Reshaping a minibinder against a bacterial DUF1543 protein

The surface covered by this 89-residue minibinder lay on a bacterial DUF1543 domain-containing protein and comprised strands, one side of a helix and nearby loops. Every structure and outcome described here was computed, not measured.

Target sequence: MKLYMVHVGYYDLENGEGIYESHKNFFVAAQDPKEAKTRTFELEEFVNNKMHIDGIKEISSVQGYEVNLIKSENTQDGEVIGYDESKEL

Starting binder: SRARDIAIRRFVKDRARRIINELDDPEEMARAIRDLARQARRRGVRVRVEYYPDRIEATFRYRGFVGVLTLWPDGILFNYKDPPGAALQ

Structure prediction before any mutation:
Amino acid sequence: MKLYMVHVGYYDLENGEGIYESHKNFFVAAQDPKEAKTRTFELEEFVNNKMHIDGIKEISSVQGYEVNLIKSENTQDGEVIGYDESKEL
Amino acid sequence: SRARDIAIRRFVKDRARRIINELDDPEEMARAIRDLARQARRRGVRVRVEYYPDRIEATFRYRGFVGVLTLWPDGILFNYKDPPGAALQ
Repeated sequence: MKLYMVHVGYYDLENGEGIYESHKNFFVAAQDPKEAKTRTFELEEFVNNKMHIDGIKEISSVQGYEVNLIKSENTQDGEVIGYDESKEL
Repeated sequence: SRARDIAIRRFVKDRARRIINELDDPEEMARAIRDLARQARRRGVRVRVEYYPDRIEATFRYRGFVGVLTLWPDGILFNYKDPPGAALQ
């Protein structure tokens, strides 16, 4: 299981000129680039925004540190936790 | 003409994306990159294909447009910059 950065692009659906492309990155866990593409194609955001893949690269090391993925049953992907709420008023 | 210049840039972008999104085999990708280089040259695009020990790098140049398609054993990437004016990028 390896970490892949998947670079994607899409166009603003409301812009009739459609000449400006937006980009973002997804990070997926996969065994190879083919699986990384498959997992990316299945993302709801990817489908809903009619995105395309502009690049895929394994992130195997960072600043001399090797990247290793460890499966965990209790880990959640980064998400915004509703807080504060601020809001409870 | 301006319309033709836009069509040539779009041709390079769309074909590079098709290689990345539709192919999975590195040797097939490498052949597709060479084929794209040949087709782009017939349209007046200046293309340099460079072979390094760790990657293949195809650089496409046309009237201020620059695109670079890079193939590694563990990834593939297309980056581009449009000419100055509407894109500002």

Each step changed binder residues in the parent, the best design up to that point.

The first step made Ile20→Gln/Tyr80→Asn. Ile20, in the binder's first helix, had rested against target Ile53 and Asp54, its backbone hydrogen-bonded to Lys37. Tyr80, in the fourth strand, had hydrogen-bonded to target Glu21. These changes yielded a far looser predicted binder, with no reliable placement on the target. Lost nonpolar packing or asparagine's shorter reach could have been responsible.

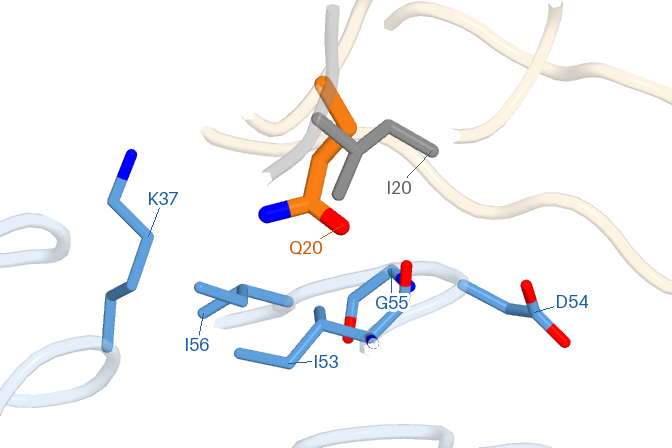
Ile20→Gln near target Lys37, Ile53 and Asp54, with the old side chain gray, the new one orange and target residues blue. Each close-up shows one of several predicted models, with close polar atoms joined by dashes; a bond that most other predictions lack is treated as absent in the text.

Next came Arg17→Ala/Phe78→Gln. Helix residue Arg17 had formed salt bridges with target Glu21 and Asp54 and contacted His52, while strand residue Phe78 had paired backbones with target Asp54. According to the model, binding likely diminished greatly, and no dependable complex emerged. Alanine cannot form salt bridges, although losing the aromatic ring may also have mattered.

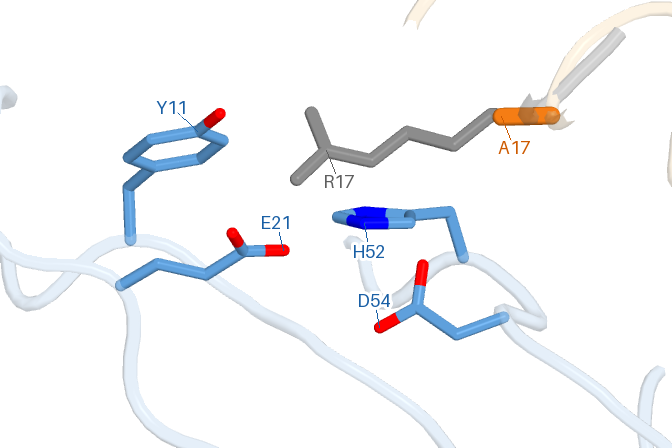
Arg17→Ala near target Tyr11, Glu21, His52 and Asp54.

Ile20→Val/Tyr80→Phe trimmed a carbon from the side chain against target Ile53 and removed the hydroxyl facing target Glu21. Predicted recognition was far poorer, without a credible pose. At least one position seemed sensitive to even a small deletion.

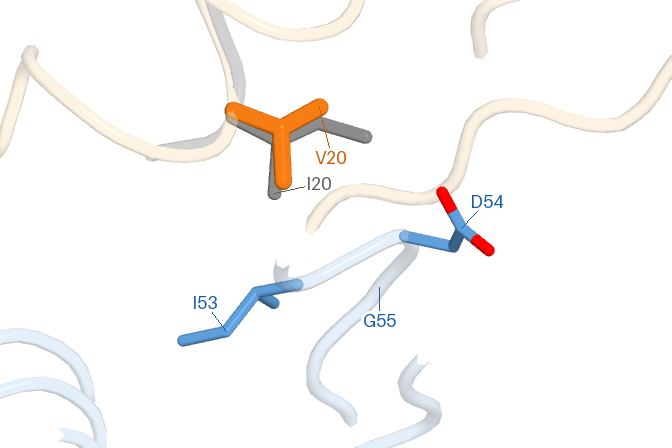
Ile20→Val beside target Ile53, Asp54 and Gly55.

In Ile76→Tyr/Ala86→Asn, strand residue Ile76 had paired backbones with target Ile56, whereas loop residue Ala86 had no lasting contact. The computed effect on binding was about neutral, and the starting design remained the parent. Tyr76 kept the backbone bond and leaned on target Pro33, Lys37 and Ile56. Losses elsewhere, including binder Asp74's salt bridge to target Lys57, may have offset this packing.

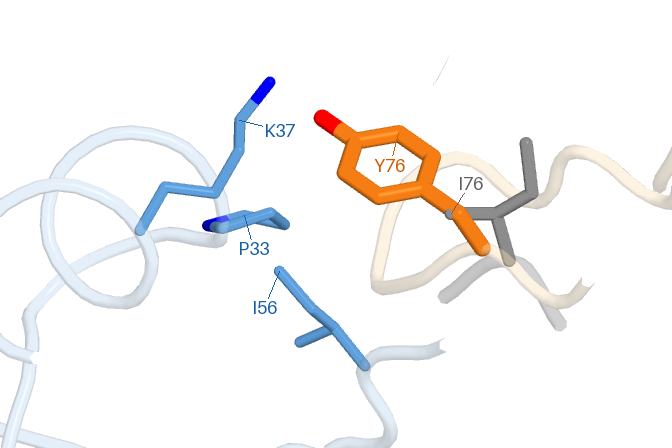
Ile76→Tyr among target Pro33, Lys37 and Ile56.

Ile76→Gln changed that same partner of target Ile56 alone. It greatly boosted predicted affinity, and the variant became the parent. The binder shifted, with Gln76 lying against target Lys57 and hydrogen-bonding to the Glu58 backbone. Binder Leu77 took over the pairing with target Ile56, and Phe78 traded its backbone bond for packing against target Met5 and His7, while binder Asp74 lost its bonds to Lys57 and Glu58. A flexible polar side chain apparently favored a better alignment of the strands.

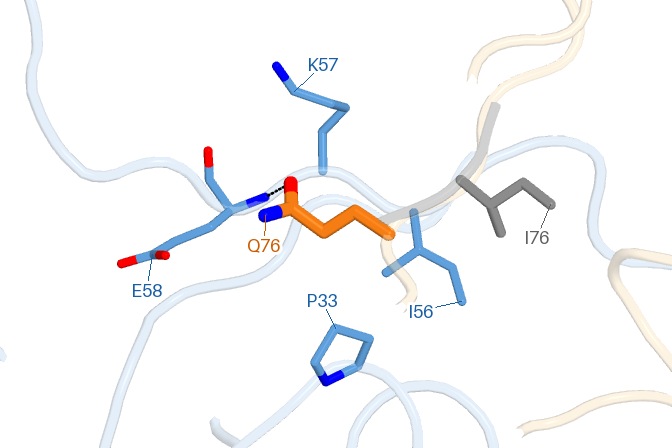
Ile76→Gln near target Ile56, Lys57 and Glu58, with the old binder laid onto the new pose.

Leu77→Val/Phe78→Leu altered the new backbone partner of target Ile56 and the ring covering target Met5, His7, Gly55 and Lys57. It yielded a tighter modelled binder and was carried forward. Val77 kept the backbone bond and added packing against Ile56, while Leu78 reached only Lys57. Valine's preference for strands may have helped, but neither change was tested alone.

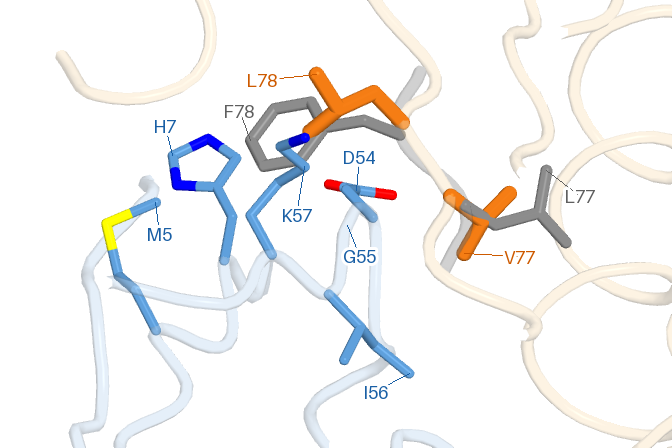
Leu77→Val/Phe78→Leu near target Met5, His7, Ile56 and Lys57.

Leu23→Ile/Val77→Ile changed a loop residue whose backbone bonded to target Lys37, along with the valine against target Ile56. The model suggested little effect on binding, so the parent stayed. Both isoleucines preserved the contacts, plausibly because position 23 used its backbone and isoleucine, like valine, branches at the beta carbon.

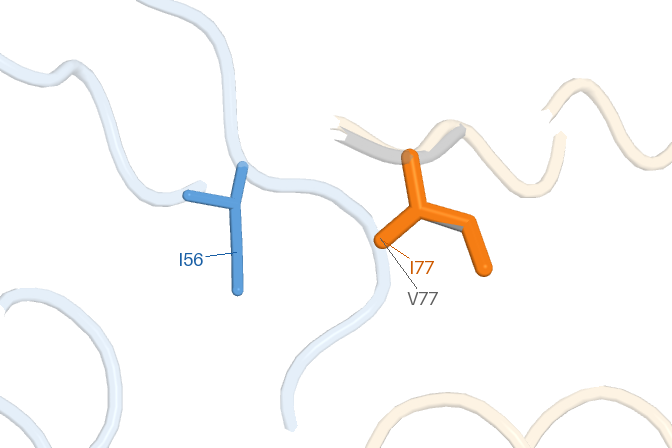
Val77→Ile beside target Ile56.

Asn21→Val/Asp74→Met followed. Helix residue Asn21 had touched target Ile53 and hydrogen-bonded to its backbone, and loop residue Asp74 had sat near the like charge of target Glu58. Modelled recognition was much poorer, and the binder's position became uncertain. Valine lacks asparagine's hydrogen-bonding amide, a loss that may have outweighed any relief of repulsion.

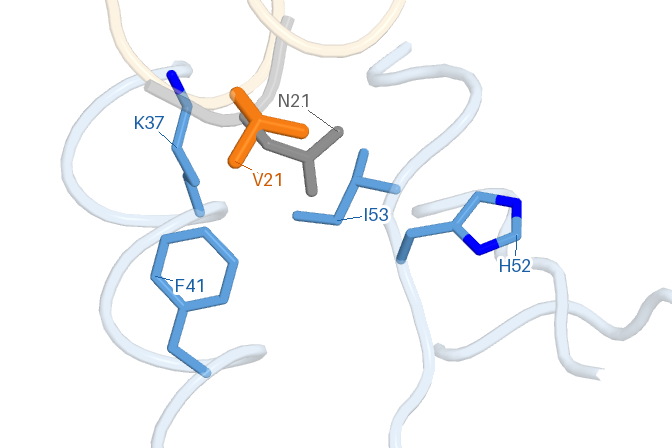
Asn21→Val near target Phe41, His52 and Ile53, with the variant laid onto the earlier design's pose.

Leu88→Tyr/Gln89→Arg replaced two tail residues without persistent target contacts. The predicted effect was essentially neutral, and neither change was kept. Tyr88 only grazed target Tyr20 and Arg89 found no stable partner, so the tail probably added little.

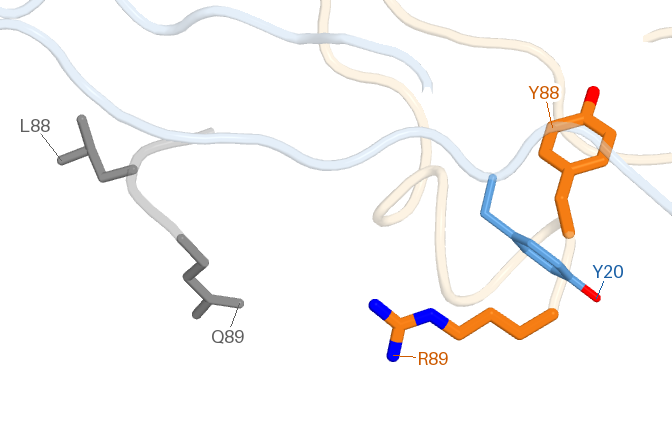
Leu88→Tyr/Gln89→Arg and target Tyr20, with the old binder laid onto the new pose.

Leu23→Arg/Val77→Leu revisited the residues contacting target Lys37 and Ile56. It compromised predicted affinity and was set aside. Both backbone bonds survived, but Leu77 lacked valine's packing against Ile56. That fitted a preference for beta branching, although arginine's positive charge near Lys37 could also have hurt.

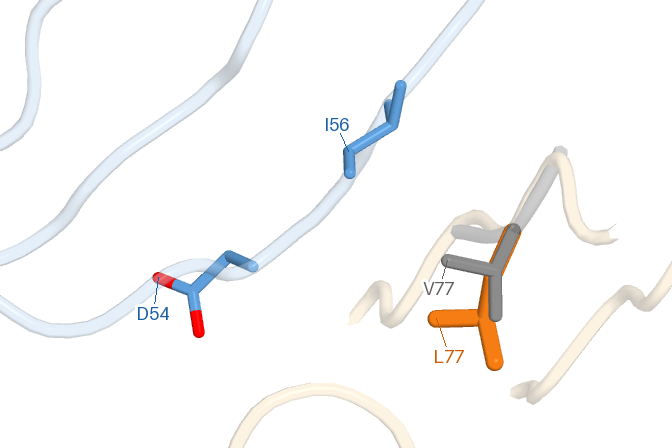
Val77→Leu near target Asp54 and Ile56.

Ile20→Val/Leu23→Ala shortened two residues whose backbones held target Lys37, the first also lying against Ile53 and Asp54. The result was a far looser predicted binder with no trustworthy pose. The smaller side chains may have left the helix end poorly supported.

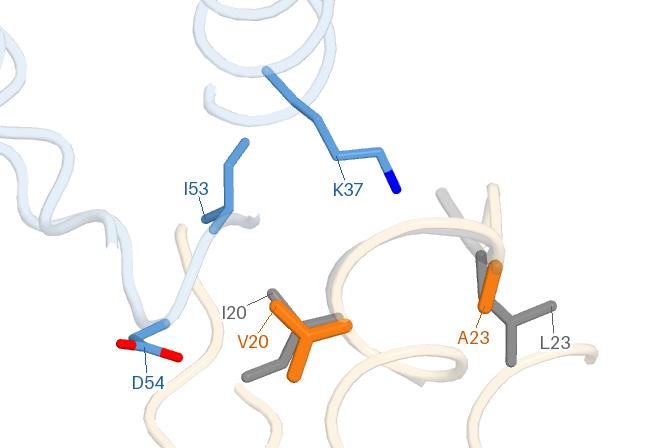
Ile20→Val/Leu23→Ala near target Lys37, Ile53 and Asp54.

Lys13→Leu/Arg17→Tyr changed two helix residues that had hydrogen-bonded to target Tyr11. Lys13 had also formed a salt bridge with target Glu21, and Arg17 had bonded to and rested on target His52. By the model's account, binding likely diminished, so the parent stood. Leu13 made no lasting contact, and Tyr17 kept only the His52 packing. Removing both positive charges probably suited this acidic patch poorly.

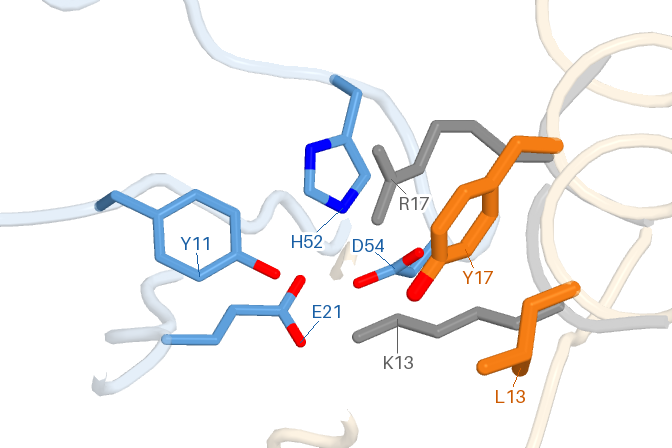
Lys13→Leu/Arg17→Tyr near target Tyr11, Glu21, His52 and Asp54.

Ile20→Val/Val77→Gln altered the side chains resting on target Ile53 and Ile56, respectively. Computed recognition was far poorer, leaving no reliable contacts to inspect. Two nonpolar contacts may have weakened at once.

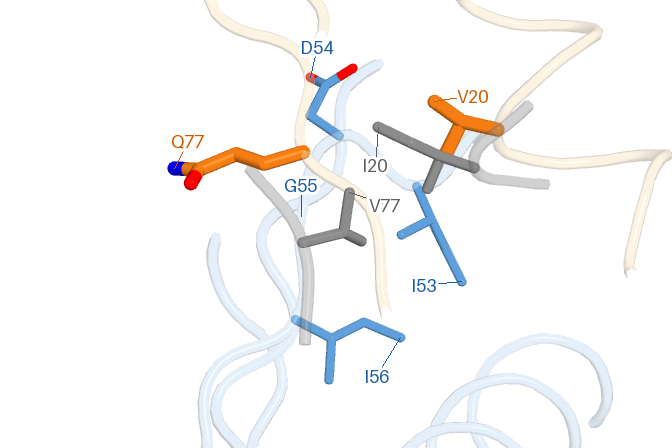
Ile20→Val/Val77→Gln along target Ile53 to Ile56.

In Arg17→Val/Leu78→Phe, the arginine had hydrogen-bonded to target Tyr11 and His52, and the leucine had touched target Lys57. The predicted effect on binding was favorable, making this variant the parent. Val17 still rested on His52, the restored Phe78 covered target His7, Gly55 and Lys57, and binder Lys13 lost its Tyr11 bond but gained a salt bridge to target Asp54. Broader ring packing and the new charge pair could each have contributed.

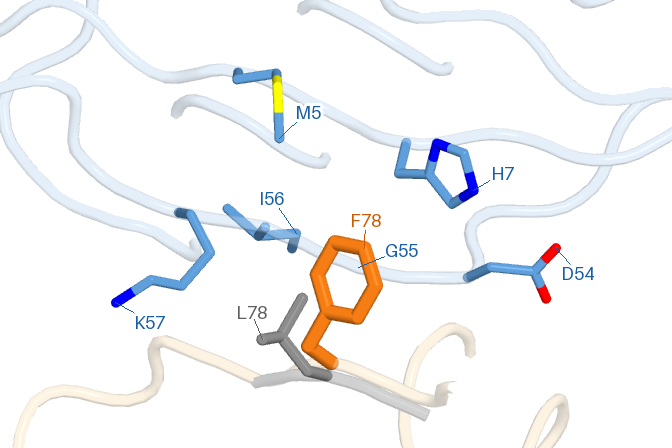
Leu78→Phe near target His7, Gly55 and Lys57.

Val17→Leu/Ile20→Glu changed the helix residues lying against target His52, Ile53 and Asp54. It severely compromised expected affinity, and no convincing complex formed. A negative charge beside nonpolar Ile53 and acidic Asp54 was a plausible cause, though not an isolated one.

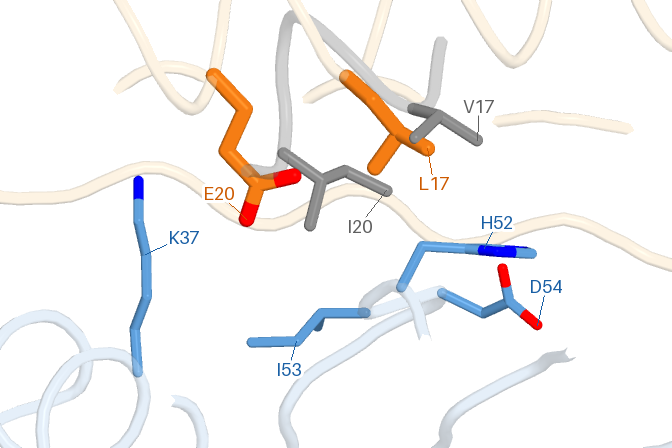
Val17→Leu/Ile20→Glu near target Lys37, His52, Ile53 and Asp54.

Asn21→Leu/Asp24→Tyr replaced the amide bonded to target Ile53 and a loop aspartate that had touched target Lys34 and formed a salt bridge with Lys37. It yielded a much looser modelled binder that could not be placed reliably. Neither new side chain could reproduce the old polar interaction, which probably explained the loss.

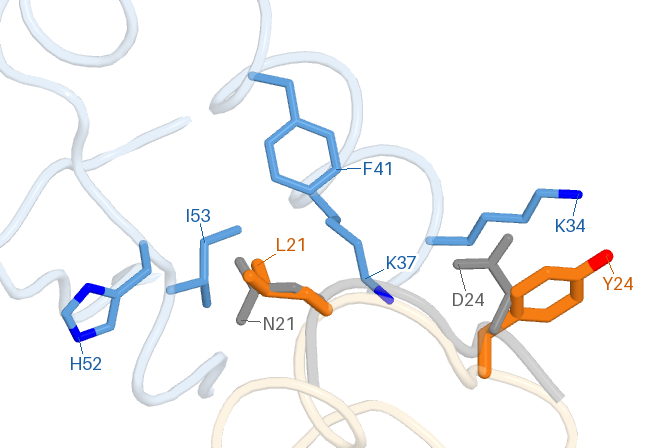
Asn21→Leu/Asp24→Tyr near target Lys34, Lys37 and Ile53, with the variant laid onto the earlier design's pose.

Ile20→Trp/Leu88→Lys enlarged the residue against target Ile53 and Asp54 and charged a tail position that by then touched target Glu21. The model indicated that binding likely fell sharply, with no settled pose. Tryptophan may have been too bulky to fit against the target strand.

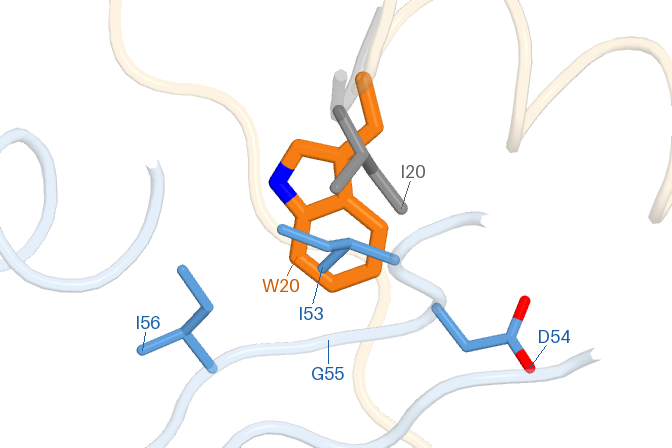
Ile20→Trp beside target Ile53 to Ile56.

The best design overall came from the Arg17→Val/Leu78→Phe step and was predicted to bind far better than the start. With Phe78 restored, its net changes were Arg17→Val/Ile76→Gln/Leu77→Val.

Final binder: SRARDIAIRRFVKDRAVRIINELDDPEEMARAIRDLARQARRRGVRVRVEYYPDRIEATFRYRGFVGVLTLWPDGQVFNYKDPPGAALQ

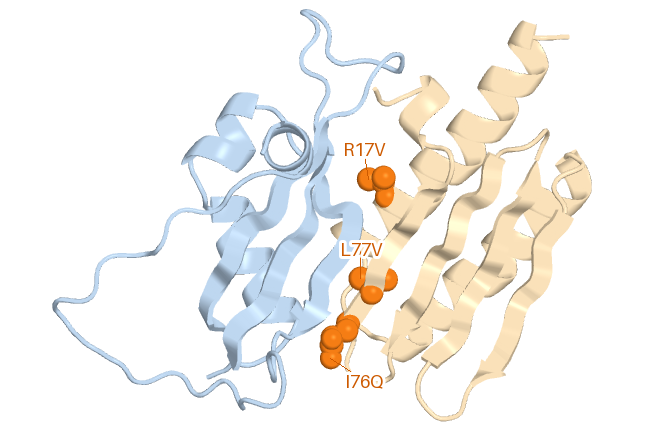
The final complex, with the target pale blue, the binder pale orange and the side chains that differ from the start as orange spheres.

The predictions favored a binder strand pairing with target Ile56 and Asp54 through the backbones of positions 77 and 79. Along it, they favored glutamine at 76 beside target Lys57 and Glu58, the only gain traced to a single change, and beta-branched valine or isoleucine at 77. Phenylalanine at 78 gave broad packing, though leucine was tolerated.

On the binder's helix and adjoining loop, they favored a positive Lys13 facing target Glu21 and Asp54, a side chain such as valine at 17 against target His52, Ile20 and Asn21 against target Ile53, and a negative Asp24 beside target Lys37. They argued against stripping both positive charges from 13 and 17, making 21 nonpolar, or replacing Ile20 with anything smaller, bulkier or polar, although each of those warnings rested on paired changes.